Interviewer: What chemical problem does this site on limonene-1,2-epoxide hydrolase from Mycobacteriaceae pose for a binder?

Designer: It mixes greasy and charged surfaces. Phenylalanines and aliphatic side chains lie alongside arginines and loops containing glycine and proline. A binder has to fit against both kinds of chemistry, while competing with water for the polar groups.

Interviewer: The target sequence is: MSTDPRQVVQSFLAACEAEDFGAIPEHLDPDLIYHNVGMPEIHGRDGAVRFLRILFGRPGTHFEVRTHRMAVDGNVVLTERTDVSIIGPFRFQFWVCGVFEVEDGRITLWRDYFDFFDITKSVLRAVLGAAIPALRPRLPLEGARP

The starting design, a 65-residue helical minibinder, is: MSRLERDLILLHEVVQELYDFLADYREAHGQHNPETNGSLDAMEAFLDVLQAMIDRLARAEAAAQ

In silico complex, binder last:
């Protein structure tokens, strides 16, 4: 298993998109801090995996991610992404900048920053897109800005 | 049951599991930490909005039958 921080983060996000709950925990440190800024910090791998399972670990739920930019500074990986949390026909698409810290091939910090107005719009778009397919949010092209 | 009704049930179940997660978190961490309680309150308010939207959509679907 790679200890390269970029590879660890790329593999983790791919495991999330694959909804592979066997692989997801292998990328996470037991004492992980998972933080969606504005919401409570989740301390520990088990709590983080429980949260992810709620979002995309059951039939009819999915996760999509498009990474636009990734930069590495030592053991820190910075990402700019568009994430989509999918619950049935509802696509909650939002723009996020994330910070990962990696130690010994495992993620010890996952902190996502997103704009609350963008989150508000994502809820509206999810509802409208479920009713009107032409309004359905789509992932931007590879490398495109959201 | 219509397709929309089934989809709303799925969304409701996810929302309810998120409420359960927050309740467990508050029990474990939130009782003596005002900053954590503020973050928990904000997330509950967001879930309240989602639940209200689910309820409105469900009522609209029922009225259209």
């Amino acid at each position: 298993m790679s200890t390269d921080p970029r590879q660890v983060v790329q593999s983790f996000l791919a495991a999330c998109e694959a909804e592979d709950f066997g692989a997801i925990p292998e990328h996470l440190d037991p004492d992980l801090i998972y933080h969606n800024v504005g919401m409570p910090e989740i301390h520990g791998r088990d709590g983080a995996v429980r949260f992810l399972r709620i979002l995309f670990g059951r039939p009819g739920t999915h996760f999509e991610v498009r990474t636009h930019r990734m930069a590495v500074d030592g053991n820190v990986v910075l990402t700019e992404r568009t994430d989509v949390s999918i619950i049935g026909p509802f696509r909650f698409q939002f723009w996020v900048c994330g910070v990962f810290e990696v130690e010994d091939g495992r993620i010890t910090l996952w902190r996502d920053y997103f704009d609350f107005f963008d989150i508000t719009k994502s809820v509206l778009r999810a509802v409208l897109g479920a009713a009107i397919p032409a309004l359905r949010p789509r992932l931007p092209l590879e490398g495109a800005r959201p | 049951m219509s397709r929309l009704e089934r989809d709303l049930i799925l969304l409701h179940e996810v929302v309810q599991e998120l409420y359960d997660f927050l309740a467990d978190y508050r029990e474990a961490h939130g009782q003596h930490n005002p900053e954590t309680n503020g973050s928990l309150d904000a997330m509950e308010a967001f879930l309240d909005v989602l639940q209200a939207m689910i309820d409105r959509l469900a009522r609209a679907e029922a009225a259209a039958q």

How should we read the outcomes?

Designer: The structures are computed, so every effect on binding is a prediction rather than a measurement. Each trial compares one binder mutation with the baseline, the best design so far.

Interviewer: What's the verdict on S39Q?

Designer: Favourable: predicted binding improves. In the binder's second helix, serine lies against the target's M39 and P40, whereas glutamine reaches the target's G38. The longer side chain may fit this loop better, though contacts change elsewhere too, so the cause is uncertain. S39Q joins the baseline.

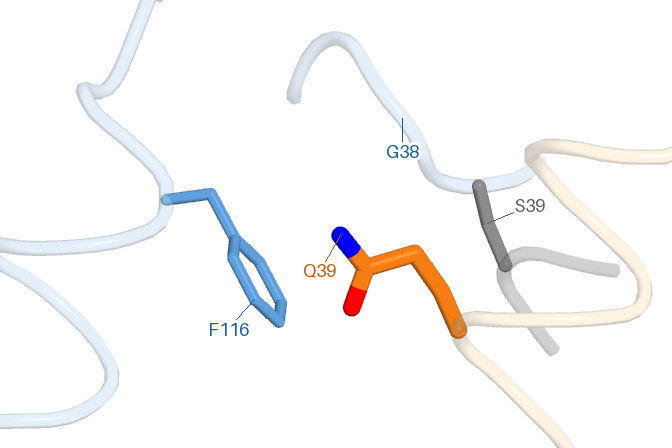
S39Q with the old binder laid onto the new pose, showing the old side chain in gray, the new in orange, and target G38 and F116 in blue. Dashes in these pictures mark polar contacts in a single prediction; the text counts only contacts that most of the models share.

Interviewer: How does L8E stack up against that baseline?

Designer: Behind it in predicted binding. Either side chain at this first-helix position touches the target's F90. An aromatic ring suits leucine, while a carboxylate there probably gives up water for little return. L8 stays.

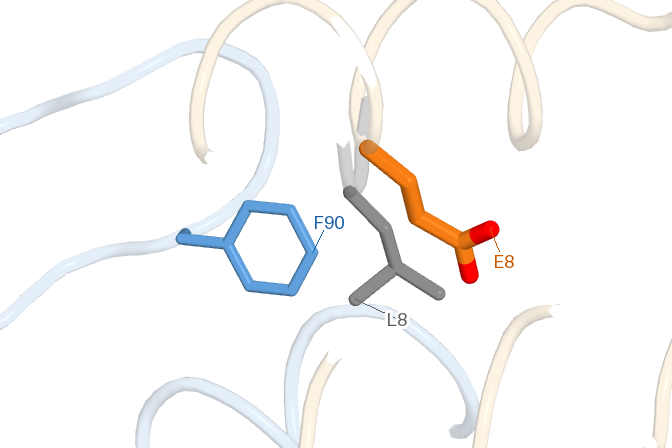
L8E beside target F90.

Interviewer: Sort I9R into one of three bins: stronger binder, weaker binder, or no change.

Designer: No real change is predicted. Neither isoleucine nor arginine keeps a steady contact with the target from this spot on the first helix, which may explain the tolerance. The mutation isn't carried forward.

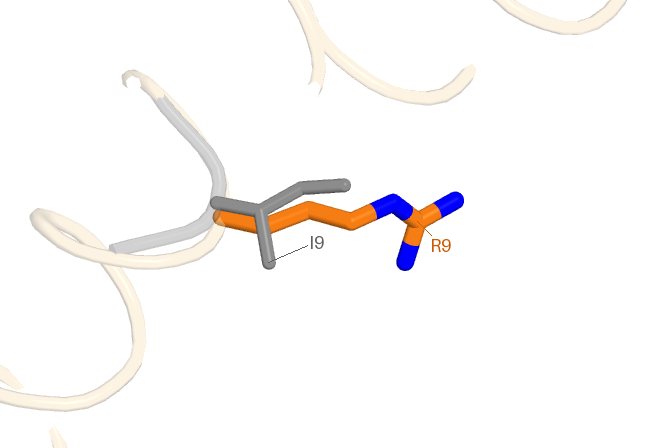
I9R, with no target residue close enough to be drawn.

Interviewer: What's the call on L18V?

Designer: Neutral, with modelled binding about the same. The first helix's L18 rests against the target's F51 and I54, while the shorter valine only grazes I54. The binder shifts and its D24 gains a salt bridge to the target's R50, which might offset the lost packing. The baseline keeps leucine.

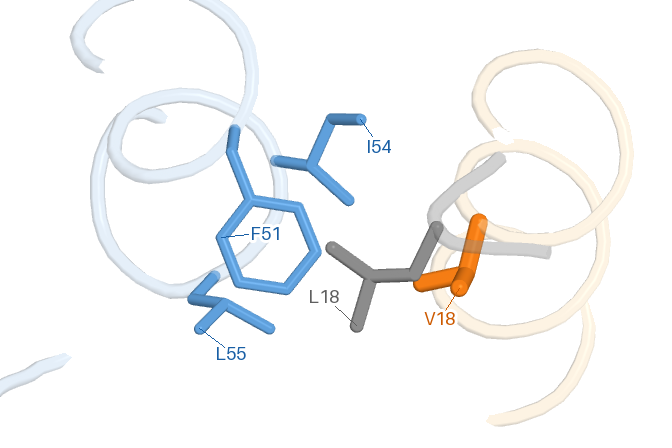
L18V with target F51, I54 and L55.

Interviewer: How does L11M compare with the baseline?

Designer: It falls behind in the prediction. Methionine meets the same target strand residues as leucine, I87, F90 and F92, but the pose moves. The contacts alone don't explain the loss; perhaps branched leucine fits this cluster better than a long, flexible chain. L11 remains in the first helix.

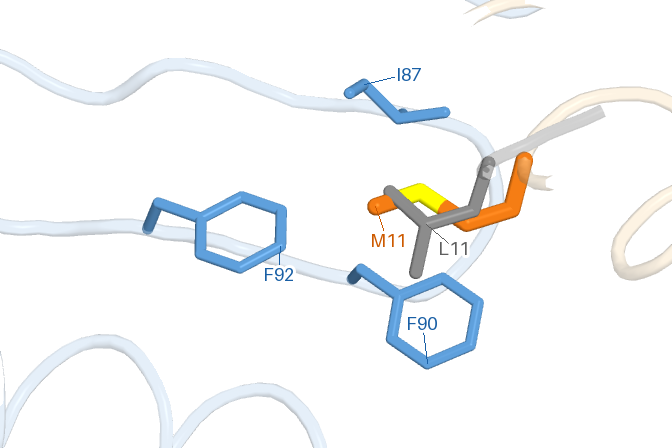
L11M with target I87, F90 and F92.

Interviewer: Is E17R stronger, weaker, or no change?

Designer: No appreciable change in computed binding. The first helix's E17 touches the target's I54 and forms a salt bridge with its R58. Arginine keeps the I54 contact but puts a positive charge near R58. Gains elsewhere, including binder D24 pairing with target R50, may compensate. It isn't adopted.

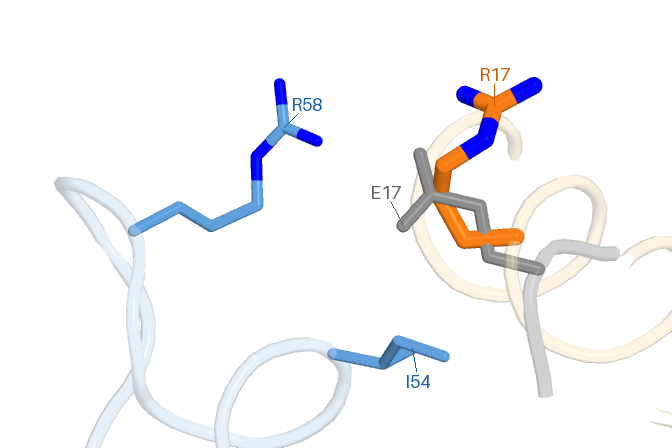
E17R near target I54 and R58.

Interviewer: And the verdict on E17N?

Designer: Neutral. Predicted binding is essentially unchanged. Asparagine still lies against the target's I54 but, being uncharged, loses the salt bridge to R58. Together with the arginine result, that suggests glutamate's bridge is dispensable. The baseline stands.

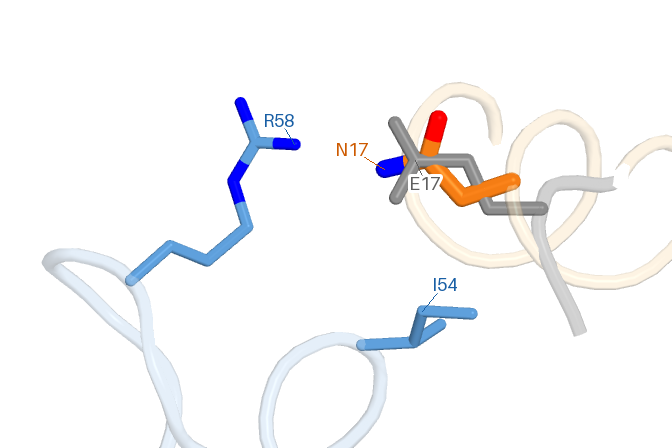
E17N near target I54 and R58.

Interviewer: Where does L18D stand against the baseline?

Designer: Behind it, as modelled. Leucine touches the target's F51 and I54, and aspartate keeps only F51. Since valine is tolerated despite losing contact, the likelier problem is a negative charge pressed against a hydrophobic surface. L18 is retained.

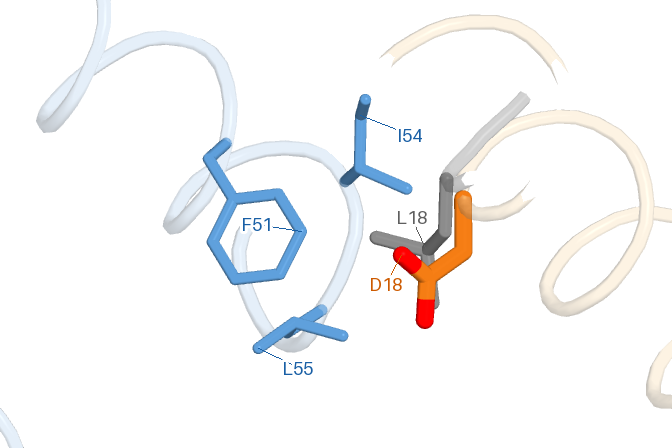
L18D with target F51, I54 and L55.

Interviewer: Which bin does L10S go in?

Designer: Weaker binder, by prediction. From the first helix, leucine spans the target's loop residue G60 and strand residue I87. Serine just brushes I87, and the binder repositions. A small polar side chain probably leaves this patch poorly covered, and L10 stays.

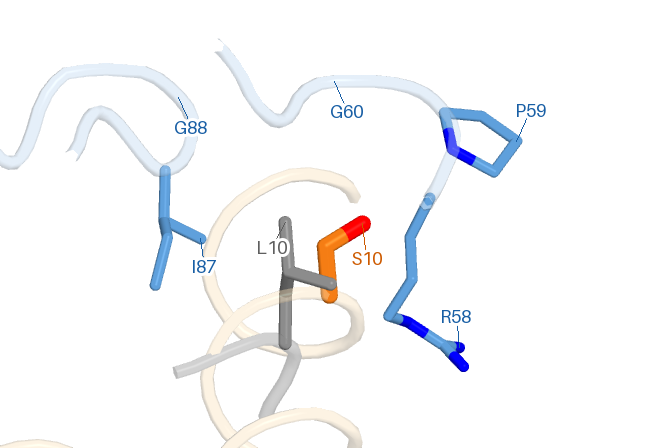
L10S with target R58, P59, G60, I87 and G88.

Interviewer: What's the verdict on L22V?

Designer: Neutral, with much the same expected binding. The first helix's L22 reaches the target's P40, I42 and F51, whereas valine has no lasting contact. As the pose shifts, binder L10 picks up target R58 and T61, possibly making up the difference. The baseline is unchanged.

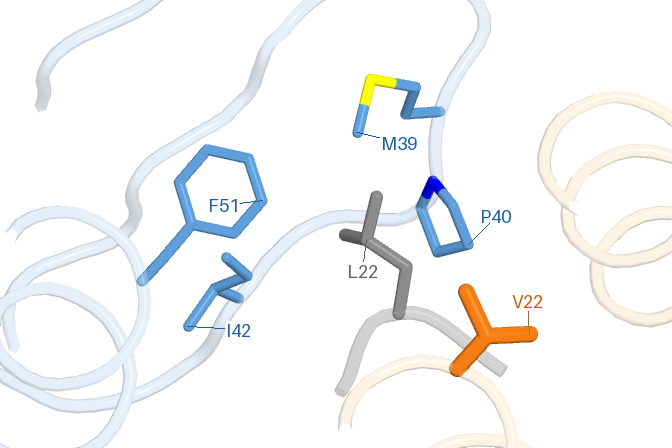
L22V with target M39, P40, I42 and F51.

Interviewer: How does E17D stack up?

Designer: Ahead of the baseline in predicted binding. Aspartate keeps both the contact with the target's I54 and the salt bridge to its R58. Elsewhere, binder L10 gains target R58 and T61, and binder L18 gains target L55, while some other contacts go.

Removing or reversing the charge here makes little difference, so charge alone can't be the explanation. Aspartate is one methylene shorter than glutamate, and may hold the bridge while letting the helix sit more snugly. The baseline becomes S39Q+E17D.

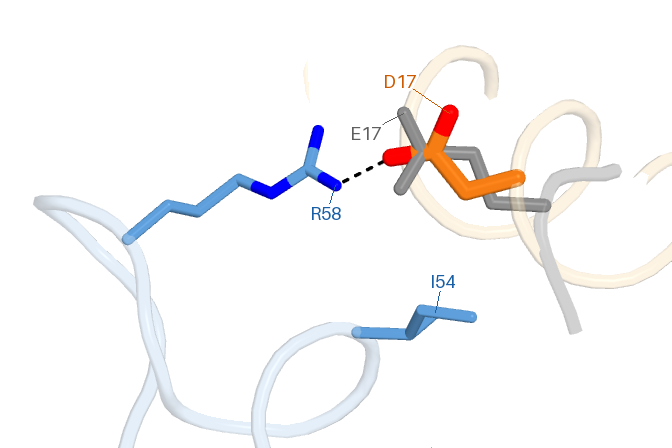
E17D near target I54 and R58.

Interviewer: Sort L50F for me: stronger, weaker, or no change?

Designer: Weaker, in the prediction. Leucine in the second helix only skims the target's V123, while phenylalanine sits against both V123 and F92. Added contact doesn't explain a loss, though the rigid ring may be too bulky for the space. L50 is kept.

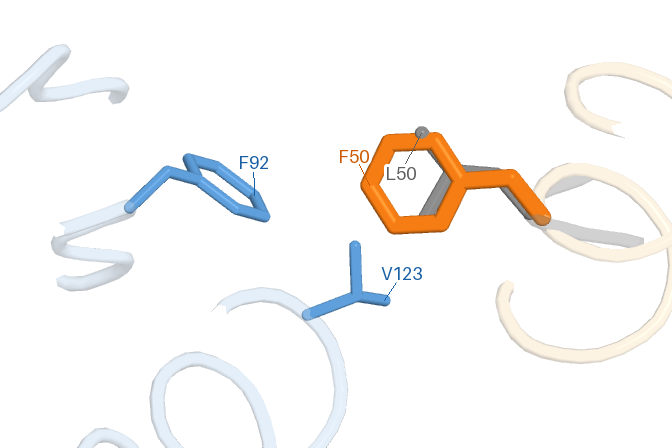
L50F with target F92 and V123.

Interviewer: What's the call on L18E?

Designer: Unfavourable, with weaker modelled binding. In this baseline, leucine meets the target's F51, I54 and L55. Glutamate loses I54, and binder E13 also loses its salt bridge to target R58. As with aspartate here, the cost probably comes from taking a carboxylate out of water and into a greasy patch. L18 stays.

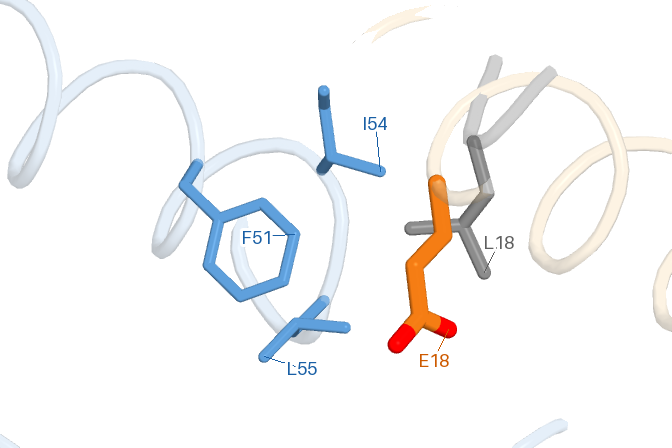
L18E with target F51, I54 and L55.

Interviewer: How does E13S fare against the baseline?

Designer: Roughly level in computed binding. This first-helix glutamate forms a salt bridge with the target's R58, and serine makes a hydrogen bond to it instead. A full negative charge seems unnecessary here. The mutation isn't taken up.

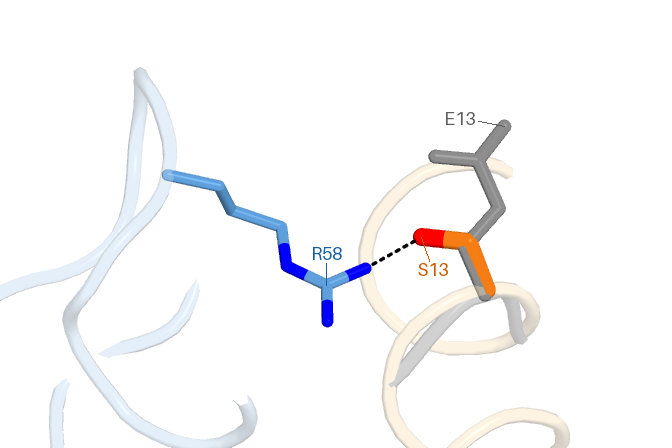
E13S beside target R58.

Interviewer: Which bin for R56E?

Designer: No change to speak of in predicted binding. Neither residue holds a contact with the target from this part of the second helix, so the charge reversal probably has little to act on. The binder keeps R56.

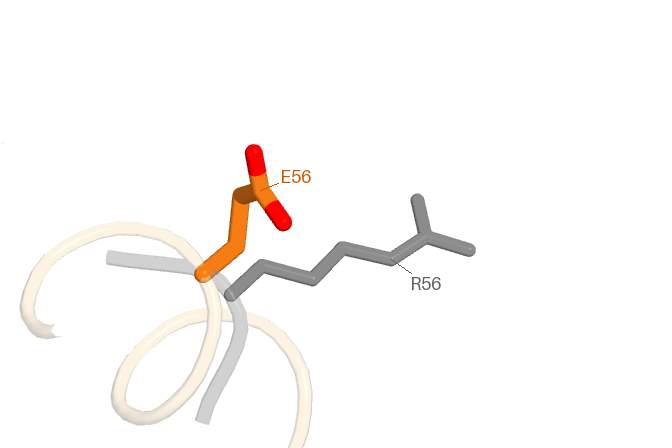
R56E, with no target residue near enough to appear.

Interviewer: What's the verdict on E13R?

Designer: Neutral. Binding is expected to stay about the same. The salt bridge to the target's R58 gives way to a glancing touch, and binder V14 loses its contact with R58. That is further evidence that this bridge contributes little. E13 remains.

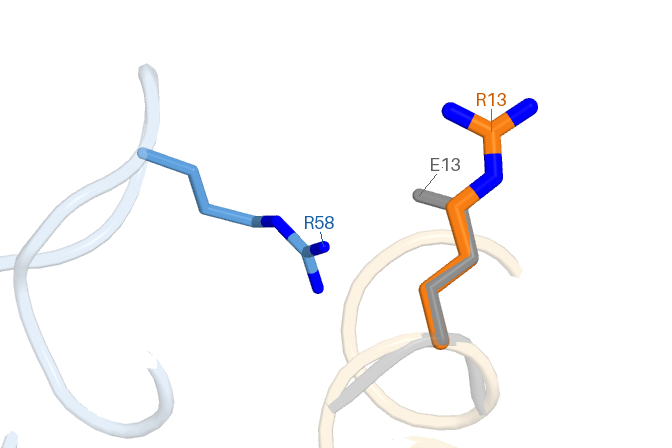
E13R beside target R58.

Interviewer: How does F21D measure up?

Designer: Roughly level with the baseline, as modelled. The first helix's F21 lies across the target's I42, R50, F51 and I54. Aspartate keeps I54 and forms a salt bridge with R50, and the pose changes. Having a positive partner may repay the lost ring contacts, something neither acid gets at binder position 18. F21 is retained.

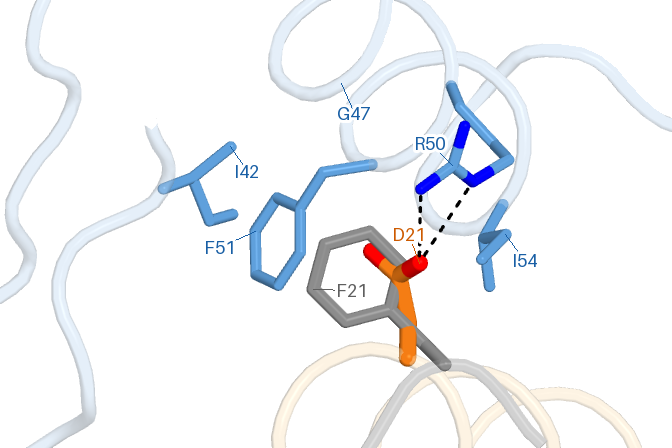
F21D with target I42, G47, R50, F51 and I54.

Interviewer: Is N37R a stronger binder, a weaker one, or no change?

Designer: No notable change is predicted. Neither asparagine nor arginine engages the target consistently from this second-helix position, so the added charge apparently finds no partner there. It isn't carried forward.

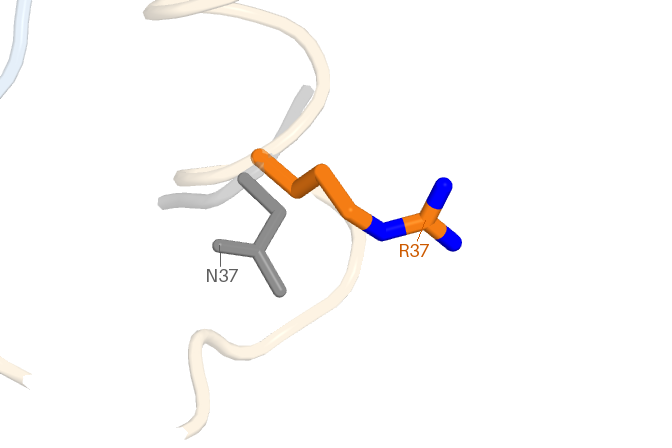
N37R, with no target residue close enough to be shown.

Interviewer: Which design is best overall?

Designer: S39Q+E17D. It is predicted to bind far better than the starting design, and its interface is modelled with confidence. Its sequence is: MSRLERDLILLHEVVQDLYDFLADYREAHGQHNPETNGQLDAMEAFLDVLQAMIDRLARAEAAAQ

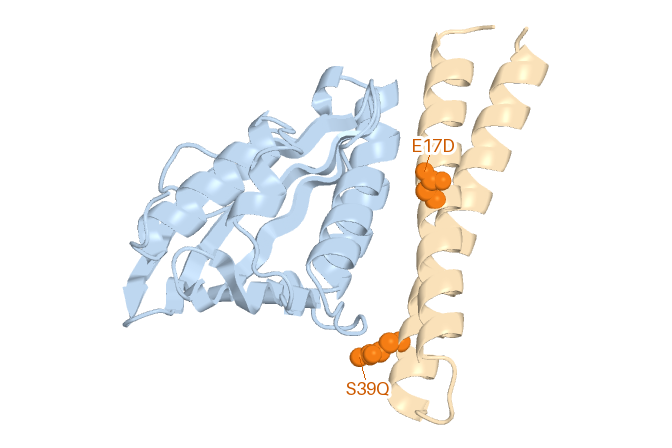
The whole final complex, with the target in pale blue, the binder in pale orange, and the side chains changed by S39Q+E17D as orange spheres.

Interviewer: So what does this target want from a binder?

Designer: The predictions favor a hydrophobic face on the first helix. Binder L8, L10 and L11 cover the target patch around I87, F90 and F92, and binder L18 covers the target's F51, I54 and L55. Leucine suits all of these positions, although valine is tolerated at 18.

Around that core, they favor aspartate at binder position 17, facing the target's R58, and glutamine at 39, which in the final model lies along the target's G38, M39 and P40. Binder Y25 hydrogen-bonds to the backbone of target E41, and binder F46 and M53 rest on the target helix bearing V123, but no trial tests those residues.

Binder positions 13, 21 and 22 accept the substitutions tried, and mutations at 9, 37 and 56, which lack steady target contacts, bring no predicted gain. What the predictions warn against is an acid at 8 or 18, a small polar residue at 10, methionine at 11 and phenylalanine at 50. They favor keeping the greasy patches covered with well-fitting nonpolar side chains, and placing interface acids where a target arginine can meet them.